The target is the head-tail adaptor protein from Hyphomicrobiales: MSGIGALRHRLTHQTPLEVPDGAGGVARSFISVDMLWGAVEEVSTAYGLGEDRPRAARVLRVTVRAPNTIAAGDRLIHAGRVLAVESIIDADGRGRFHRIRCSEEQA

The starting binder is this nanobody, numbered sequentially along its chain: EVQLVESGGGVVQPGGSLRLSCAASGFTVSDSALYWYRQAAGIERELIASILSSGLTEYVKSVKGRFTISRDNSENTMYLQMNSLRAEDTGLYYCAKFNLRGLYPRLKSRLSFFYWGQGTLVTVSS

Predicted starting complex, target first:
């Protein structure tokens, strides 16, 4: 596909939030902060690089408009599926689009 | 500079309705994700409803179908319409604005926080 694909997929951006758990520690949860449109492309289905347990994961490339607040460790929800954000780069070198590498655990 | 002021709490019978308001200043309500939390005595605050800048709404299961979050950009105010109230809905209700620090991913700088209102008390007495 030449150029950036159509940004037609609805994505819910979630960010981690630590909250007190009532026992002196914190619980991690995710909170929805924005909805944005993006292009979603499956790159591969491959085992992850975990130290001592291989696991299958879909690797996806997500393209969204900049600016946005998406960071590594966040989640993108696409059609009810959870995409873990791994890395973000400037897709066009001009700060107009971000290319986001995501993974999805296989059920 | 950012301020959130809740109002509309009170005492209501089970099955009744209340509408809470969250008057905002220092930002435009359509520019940010906004949230309602509640806190019952002896329990941590819990998120109950969200409205994103896009207008998308989300609810926890215990209030879905009974509560409706909305906003009025001309009044710069968020609302929570609470119907079919139950005794377990009793608590202090807070509005909150989410604020991210930083525009780019950084491991130690990814902290996010809320601005909070002072809360408005809802009592559902049988």
């Amino acid at each position: 596909m030449s150029g950036i694909g159509a940004l037609r997929h609805r994505l819910t951006h979630q960010t981690p939030l630590e909250v007190p758990d009532g026992a002196g520690g914190v619980a991690r949860s995710f909170i929805s902060v924005d909805m944005l449109w993006g292009a979603v492309e499956e790159v591969s289905t491959a085992y992850g690089l975990g130290e001592d347990r291989p696991r299958a994961a879909r690797v996806l490339r997500v393209t969204v408009r900049a600016p946005n607040t998406i960071a590594a460790g966040d989640r993108l929800i696409h059609a009810g599926r959870v995409l873990a954000v791994e890395s973000i780069i400037d897709a066009d070198g001009r700060g107009r689009f971000h290319r986001i590498r995501c993974s999805e655990e296989q059920a | 500079e950012v301020q959130l002021v809740e109002s509309g709490g009170g005492v209501v019978q089970p099955g009744g309705s209340l509408r809470l308001s969250c008057a905002a200043s220092g930002f435009t309500v359509s520019d940010s994700a906004l949230y309602w939390y509640r806190q019952a005595a002896g329990i941590e605050r819990e998120l109950i409803a969200s409205i994103l800048s896009s207008g998308l709404t989300e609810y926890v299961k215990s209030v879905k179908g009974r509560f409706t979050i909305s906003r009025d950009n001309s009044e710069n105010t968020m609302y929570l319409q609470m119907n079919s109230l139950r005794a377990e809905d009793t608590g202090l209700y807070y509005c909150a604005k989410f604020n991210l620090r930083g525009l780019y991913p950084r491991l130690k700088s990814r902290l996010s926080f809320f601005y909070w209102g002072q809360g408005t008390l809802v009592t559902v007495s049988s």

Every structure and outcome here is a computer model's prediction, not a laboratory measurement.

## Leucine at 98

What happens with F98→L in the binder's CDR3? Predicted binding is stronger, and this mutant becomes the incumbent, the design that later mutations build on. Phenylalanine lies against target T15 and V33, while leucine lies against I31 and V33, so its branched shape may suit that hydrophobic pair. New hydrogen bonds, from binder S54 to target D34 and binder R101 to target T15, could also contribute.

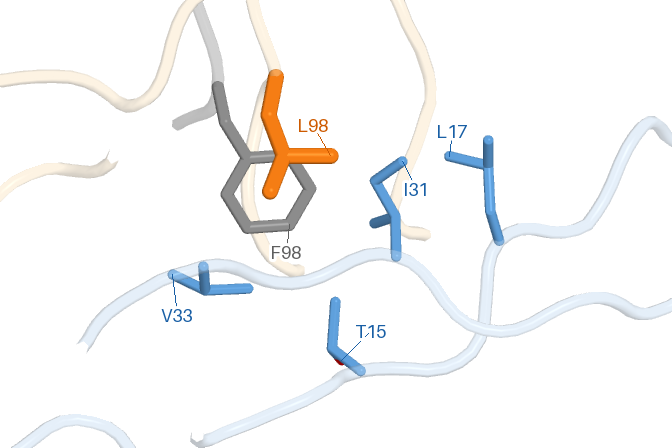
F98→L, with the old side chain gray, the new one orange and target T15, L17, I31 and V33 blue. In every panel, a dashed line is a polar contact in that particular model; a bond that most other predictions lack is treated as absent in the text.

## Isoleucine at 112

Does a greasier CDR3 side chain, S112→I, make a difference? Predicted binding is about the same, so the incumbent stays. Serine only grazes the target strand from T15 to E18, and isoleucine does no more. The pose shifts and trades contacts elsewhere without a net benefit.

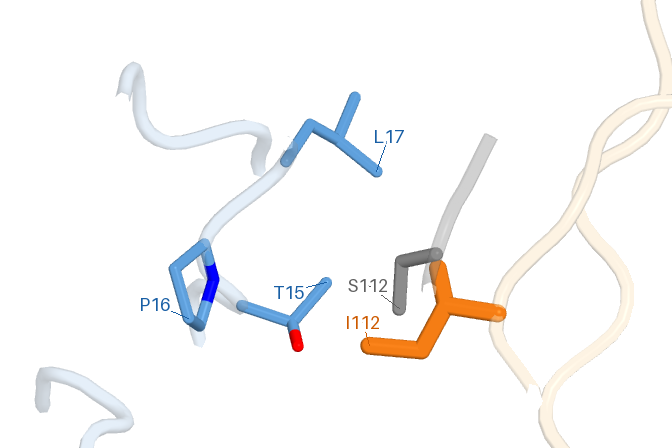
S112→I beside target T15, P16 and L17.

## Tryptophan at 35

How does CDR1 take a larger ring, Y35→W? Predicted binding is far weaker. Tyrosine rests on target I31 and hydrogen-bonds to the backbone of S32, whereas the tryptophan mutant cannot be placed reliably on the target. The bigger ring may not fit, though there are no new contacts to confirm that.

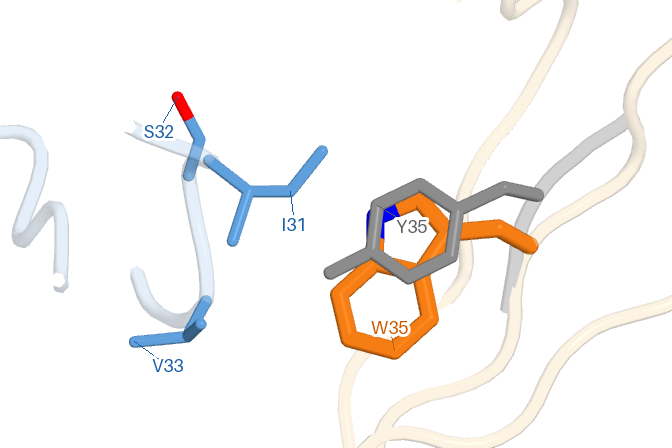
Y35→W with target I31, S32 and V33.

## Isoleucines at 100 and 107

What comes of moving the side-chain branch points in CDR3 with L100→I and L107→I? Predicted binding holds level, and neither mutation is kept. Binder position 100 lets go of target T15 and T69, while 107, previously free, settles against target P16, L17 and E18 in a shifted pose. The loss and the gain plausibly cancel.

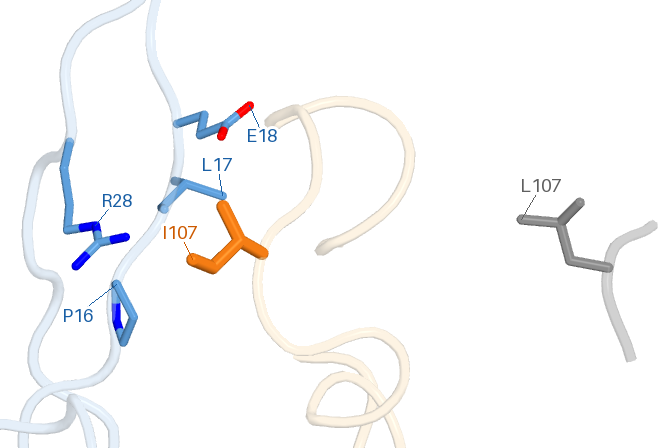
L107→I near target P16, L17, E18 and R28, with the old binder laid onto the new pose.

## Leucines at 110 and 113

What about R110→L together with F113→L, both in CDR3? The pair strengthens predicted binding and is carried forward. The incumbent's R110 has no lasting partner, but L110 meets target L17, a natural hydrophobic match. Position 113 only brushes the target with either side chain. The pose also shifts, bringing binder L47 onto target I31 and binder L103 onto target T15. Added nonpolar packing is a likely explanation, though neither mutation can be credited alone.

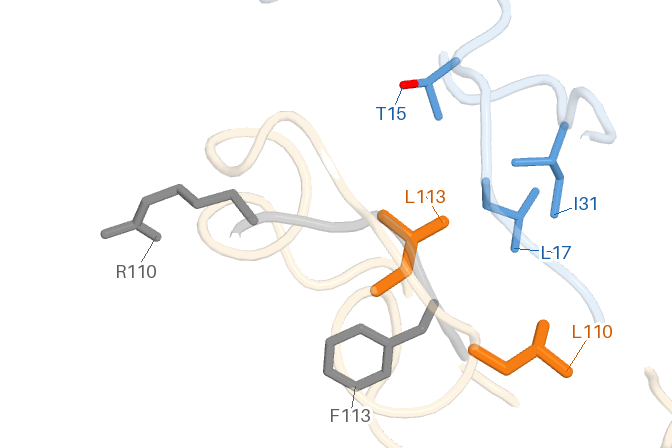
R110→L and F113→L with target T15, L17 and I31.

## Prolines at 53 and 111

How do the loops respond to S53→P in CDR2 and L111→P in CDR3? Binding is predicted to be weaker. P53 sits more snugly on target D34 than serine does, and position 111 has no steady contact either way. However, binder K108 loses its hydrogen bond to target T15 and its packing on T15 and L17. Proline restricts the backbone, so either mutation might disturb contacts at a distance.

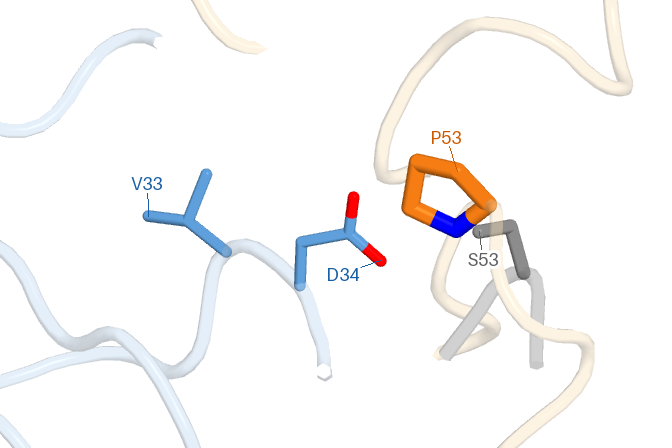
S53→P beside target V33 and D34.

## Arginine at 108

Does K108→R, which keeps this CDR3 position positive, change anything? Predicted binding weakens, so lysine stays. Both residues hydrogen-bond to target T15, lean on L17 and pair backbone to backbone with E18. Arginine gives up packing on T15 and adds a salt bridge to target D74. That looks like a fair trade, and the contacts do not readily explain the result.

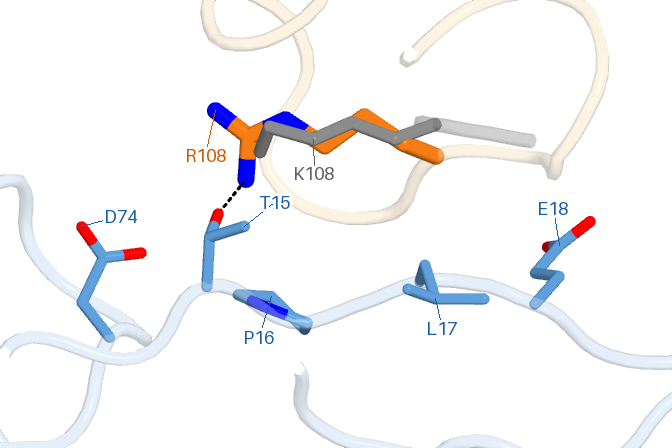
K108→R among target T15, P16, L17, E18 and D74.

## Tryptophan at 33, leucine at 35

What if CDR1 carries its aromatic ring elsewhere, through A33→W and Y35→L? This mutant's predicted binding is much weaker. In the incumbent, A33 skims target V33 while Y35 holds target I31 and the S32 backbone. With both replaced, no trustworthy pose emerges. Leucine cannot make tyrosine's hydrogen bond and tryptophan may crowd the strand, but their effects cannot be separated.

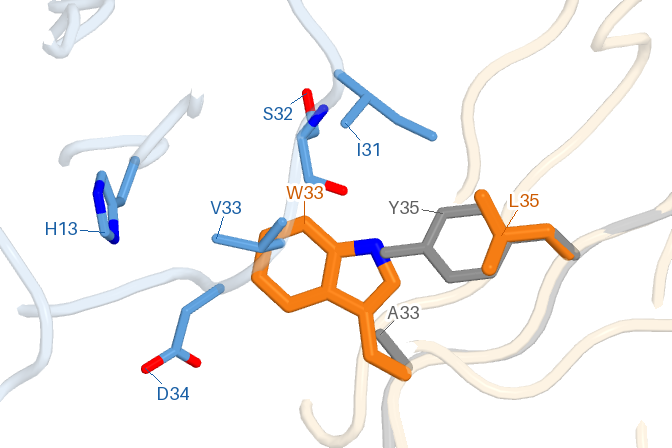
A33→W and Y35→L laid onto the earlier pose, with target H13, I31, S32, V33 and D34.

## Tyrosine at 110, asparagine at 114

Where do L110→Y and F114→N in CDR3 lead? There is little change in predicted binding, and the incumbent remains. The old residues cover target L17 and I31 respectively, and neither replacement finds a stable contact. The pose shifts, perhaps compensating: binder Y37 meets target V19, binder Q39 hydrogen-bonds to the target's D21 backbone, and binder L111 reaches target V33.

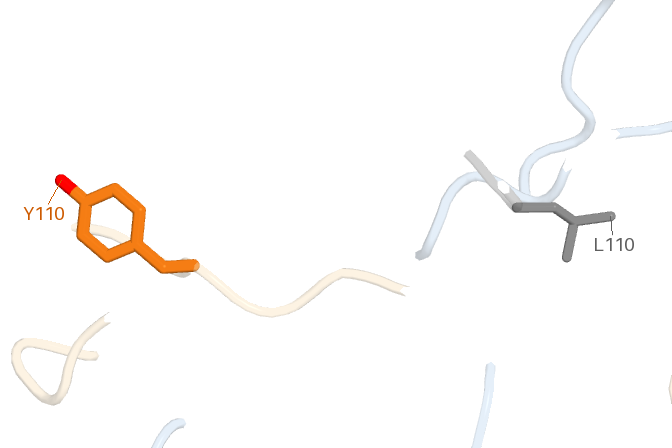
L110→Y, with the old binder laid onto the new pose.

## Phenylalanine at 35

What does removing a hydroxyl with Y35→F do? It makes predicted binding weaker. The ring still rests on target I31, but the hydrogen bond to the S32 backbone is gone. Since the hydroxyl is the only chemical difference, that bond probably accounts for part of tyrosine's value.

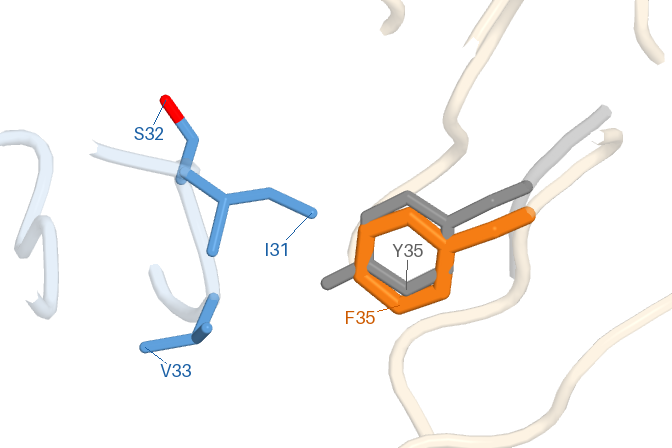
Y35→F with target I31, S32 and V33.

## Leucine at 104, lysine at 105

How does the middle of CDR3 fare with Y104→L and P105→K? Predicted binding comes out stronger, making this the new incumbent. Neither old residue holds the target. L104 now lies against target T69, while K105 stays free.

Next door, binder R106 gains a hydrogen bond to the target's T69 backbone and packing on A71. In this mutant it also hydrogen-bonds to target T15 and forms a salt bridge with D74, while binder K108 releases T15 and L17. Removing proline may let the loop rearrange, although the two mutations are only tested together.

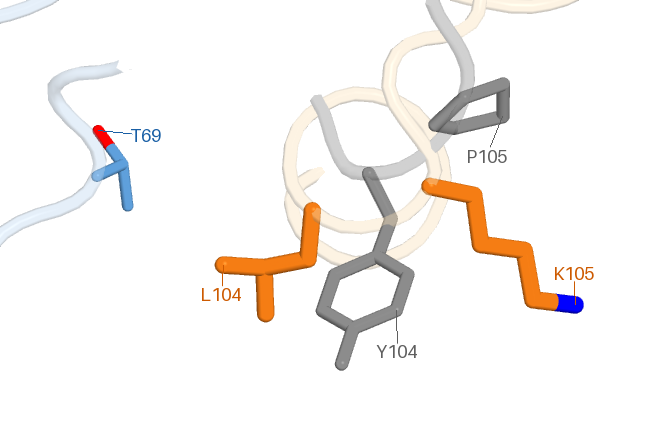
Y104→L and P105→K near target T69.

## Glycine at 103

What follows when L103→G removes a CDR3 side chain? Predicted binding becomes far weaker. Leucine spans target T15 and T69, whose methyl groups offer nonpolar surface, and glycine holds neither. Binder L104 and R106 also lose their contacts with T69, suggesting that L103 helps position this stretch of the loop.

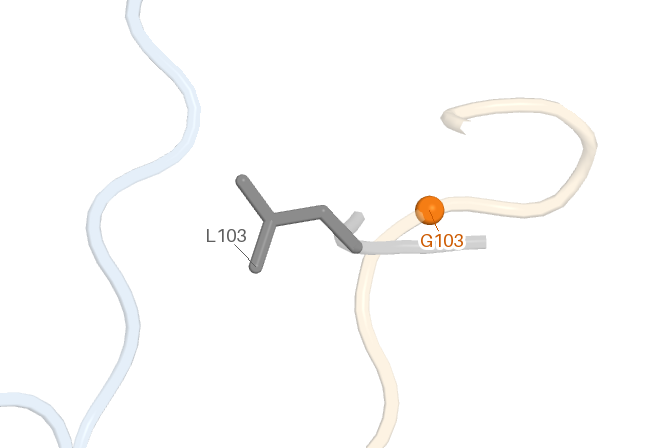
L103→G, with the old binder laid onto the new pose.

## Lysine at 52, aspartate at 106

What is the effect of changing charges with L52→K in CDR2 and R106→D in CDR3? The model predicts much weaker binding, in a different pose. Leucine's packing along target S32, V33 and D34 gives way to lysine's salt bridge with D34 and hydrogen bond to the M35 backbone. D106 keeps none of arginine's contacts with target T15, T69, A71 and D74, and D74 may repel it. Either mutation could be responsible.

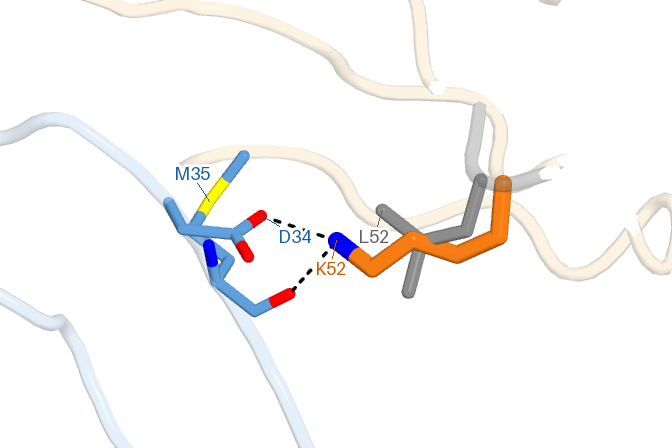
L52→K near target D34 and M35, with the old binder laid onto the new pose.

## Glutamate at 111

Does adding a negative charge to CDR3 with L111→E matter? Predicted binding is essentially unchanged, and leucine is retained. Neither side chain engages the target steadily, which probably explains why such different chemistry is tolerated.

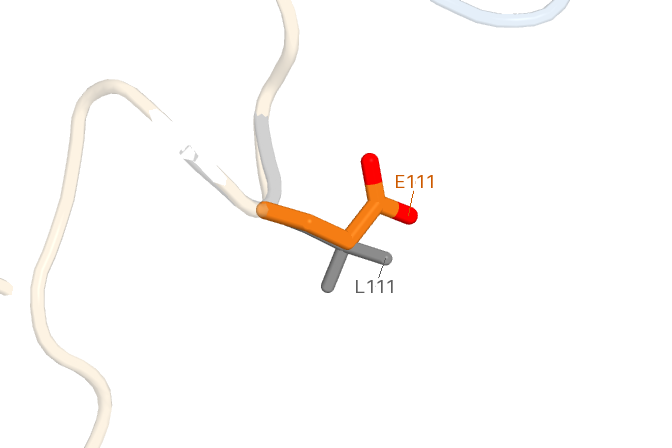
L111→E in close-up.

## Methionine at 33, valine at 35

How does CDR1 handle A33→M with Y35→V? The result is weaker predicted binding. Methionine reaches target I31 as well as alanine's partner, V33. Valine, however, hardly reaches I31 and lacks tyrosine's bond to the S32 backbone, and binder F114 slips off target L17. The extra reach at 33 apparently does not make up for these losses.

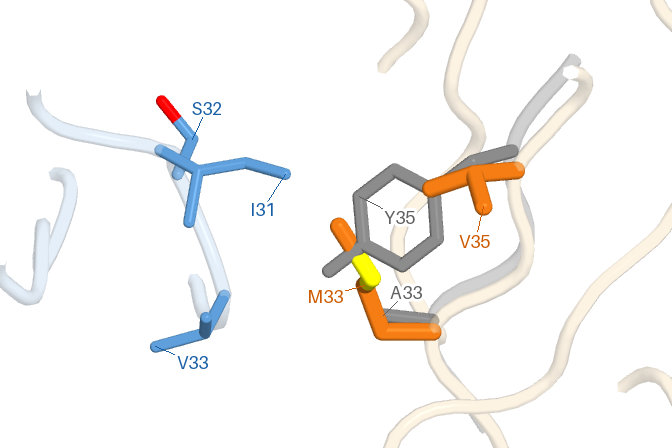
A33→M and Y35→V with target I31, S32 and V33.

## Tryptophans at 98 and 108

What do the bulky CDR3 mutations L98→W and K108→W bring? Predicted binding weakens sharply. W98 contacts target T15 and I31 in addition to leucine's partner, V33. W108 merely grazes target P16, losing lysine's packing on P16 and E18 and its backbone pairing with E18. Binder A33 and L52 also come off V33, even as new hydrogen bonds form to target D34. The added bulk may displace existing contacts, though the blame cannot be divided.

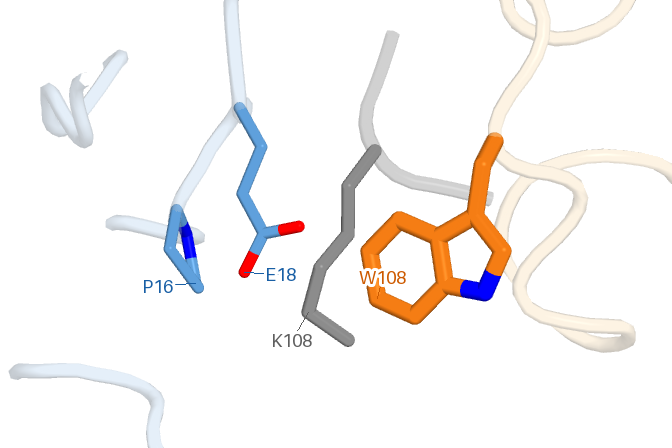
K108→W beside target P16 and E18.

## What this target wants

The best design carries F98→L, Y104→L, P105→K, R110→L and F113→L, and its predicted binding is far stronger than the starting binder's, with a confidently modelled interface.

Its sequence is: EVQLVESGGGVVQPGGSLRLSCAASGFTVSDSALYWYRQAAGIERELIASILSSGLTEYVKSVKGRFTISRDNSENTMYLQMNSLRAEDTGLYYCAKLNLRGLLKRLKSLLSLFYWGQGTLVTVSS

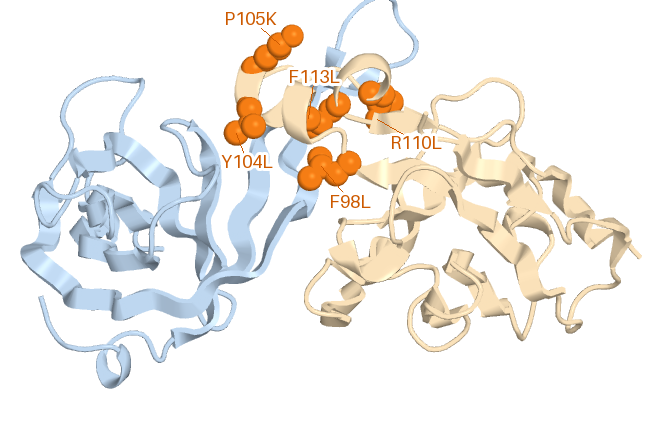
The final complex, with the target pale blue, the binder pale orange and side chains that differ from the start as orange spheres.

Along the target's I31 to M35 strand, the predictions favor hydrophobic cover with well-placed hydrogen bonds. Binder Y35 supplies both, and every mutant replacing it fares worse. A small A33 and leucines at 52 and 98 surround target V33, while binder S54 and L56 cover target M35 and binder E58 bonds to target S32.

Around target T15, T69 and D74, they favor binder leucines at 103 and 104 beside an arginine at 106, with the most direct evidence for L103. Along target P16 to V19, lysine is preferred to arginine at binder 108. Binder L110 and F114 cover target L17, though a shifted pose can manage without them.

The predictions argue against glycine at 103 and tryptophan at 35. With less certainty about individual causes, they also discourage tryptophans at 33, 98 and 108, the prolines at 53 and 111, and the charge changes at 52 and 106. A new salt bridge or wider packing is not enough by itself, so judge each mutation by what the whole interface keeps.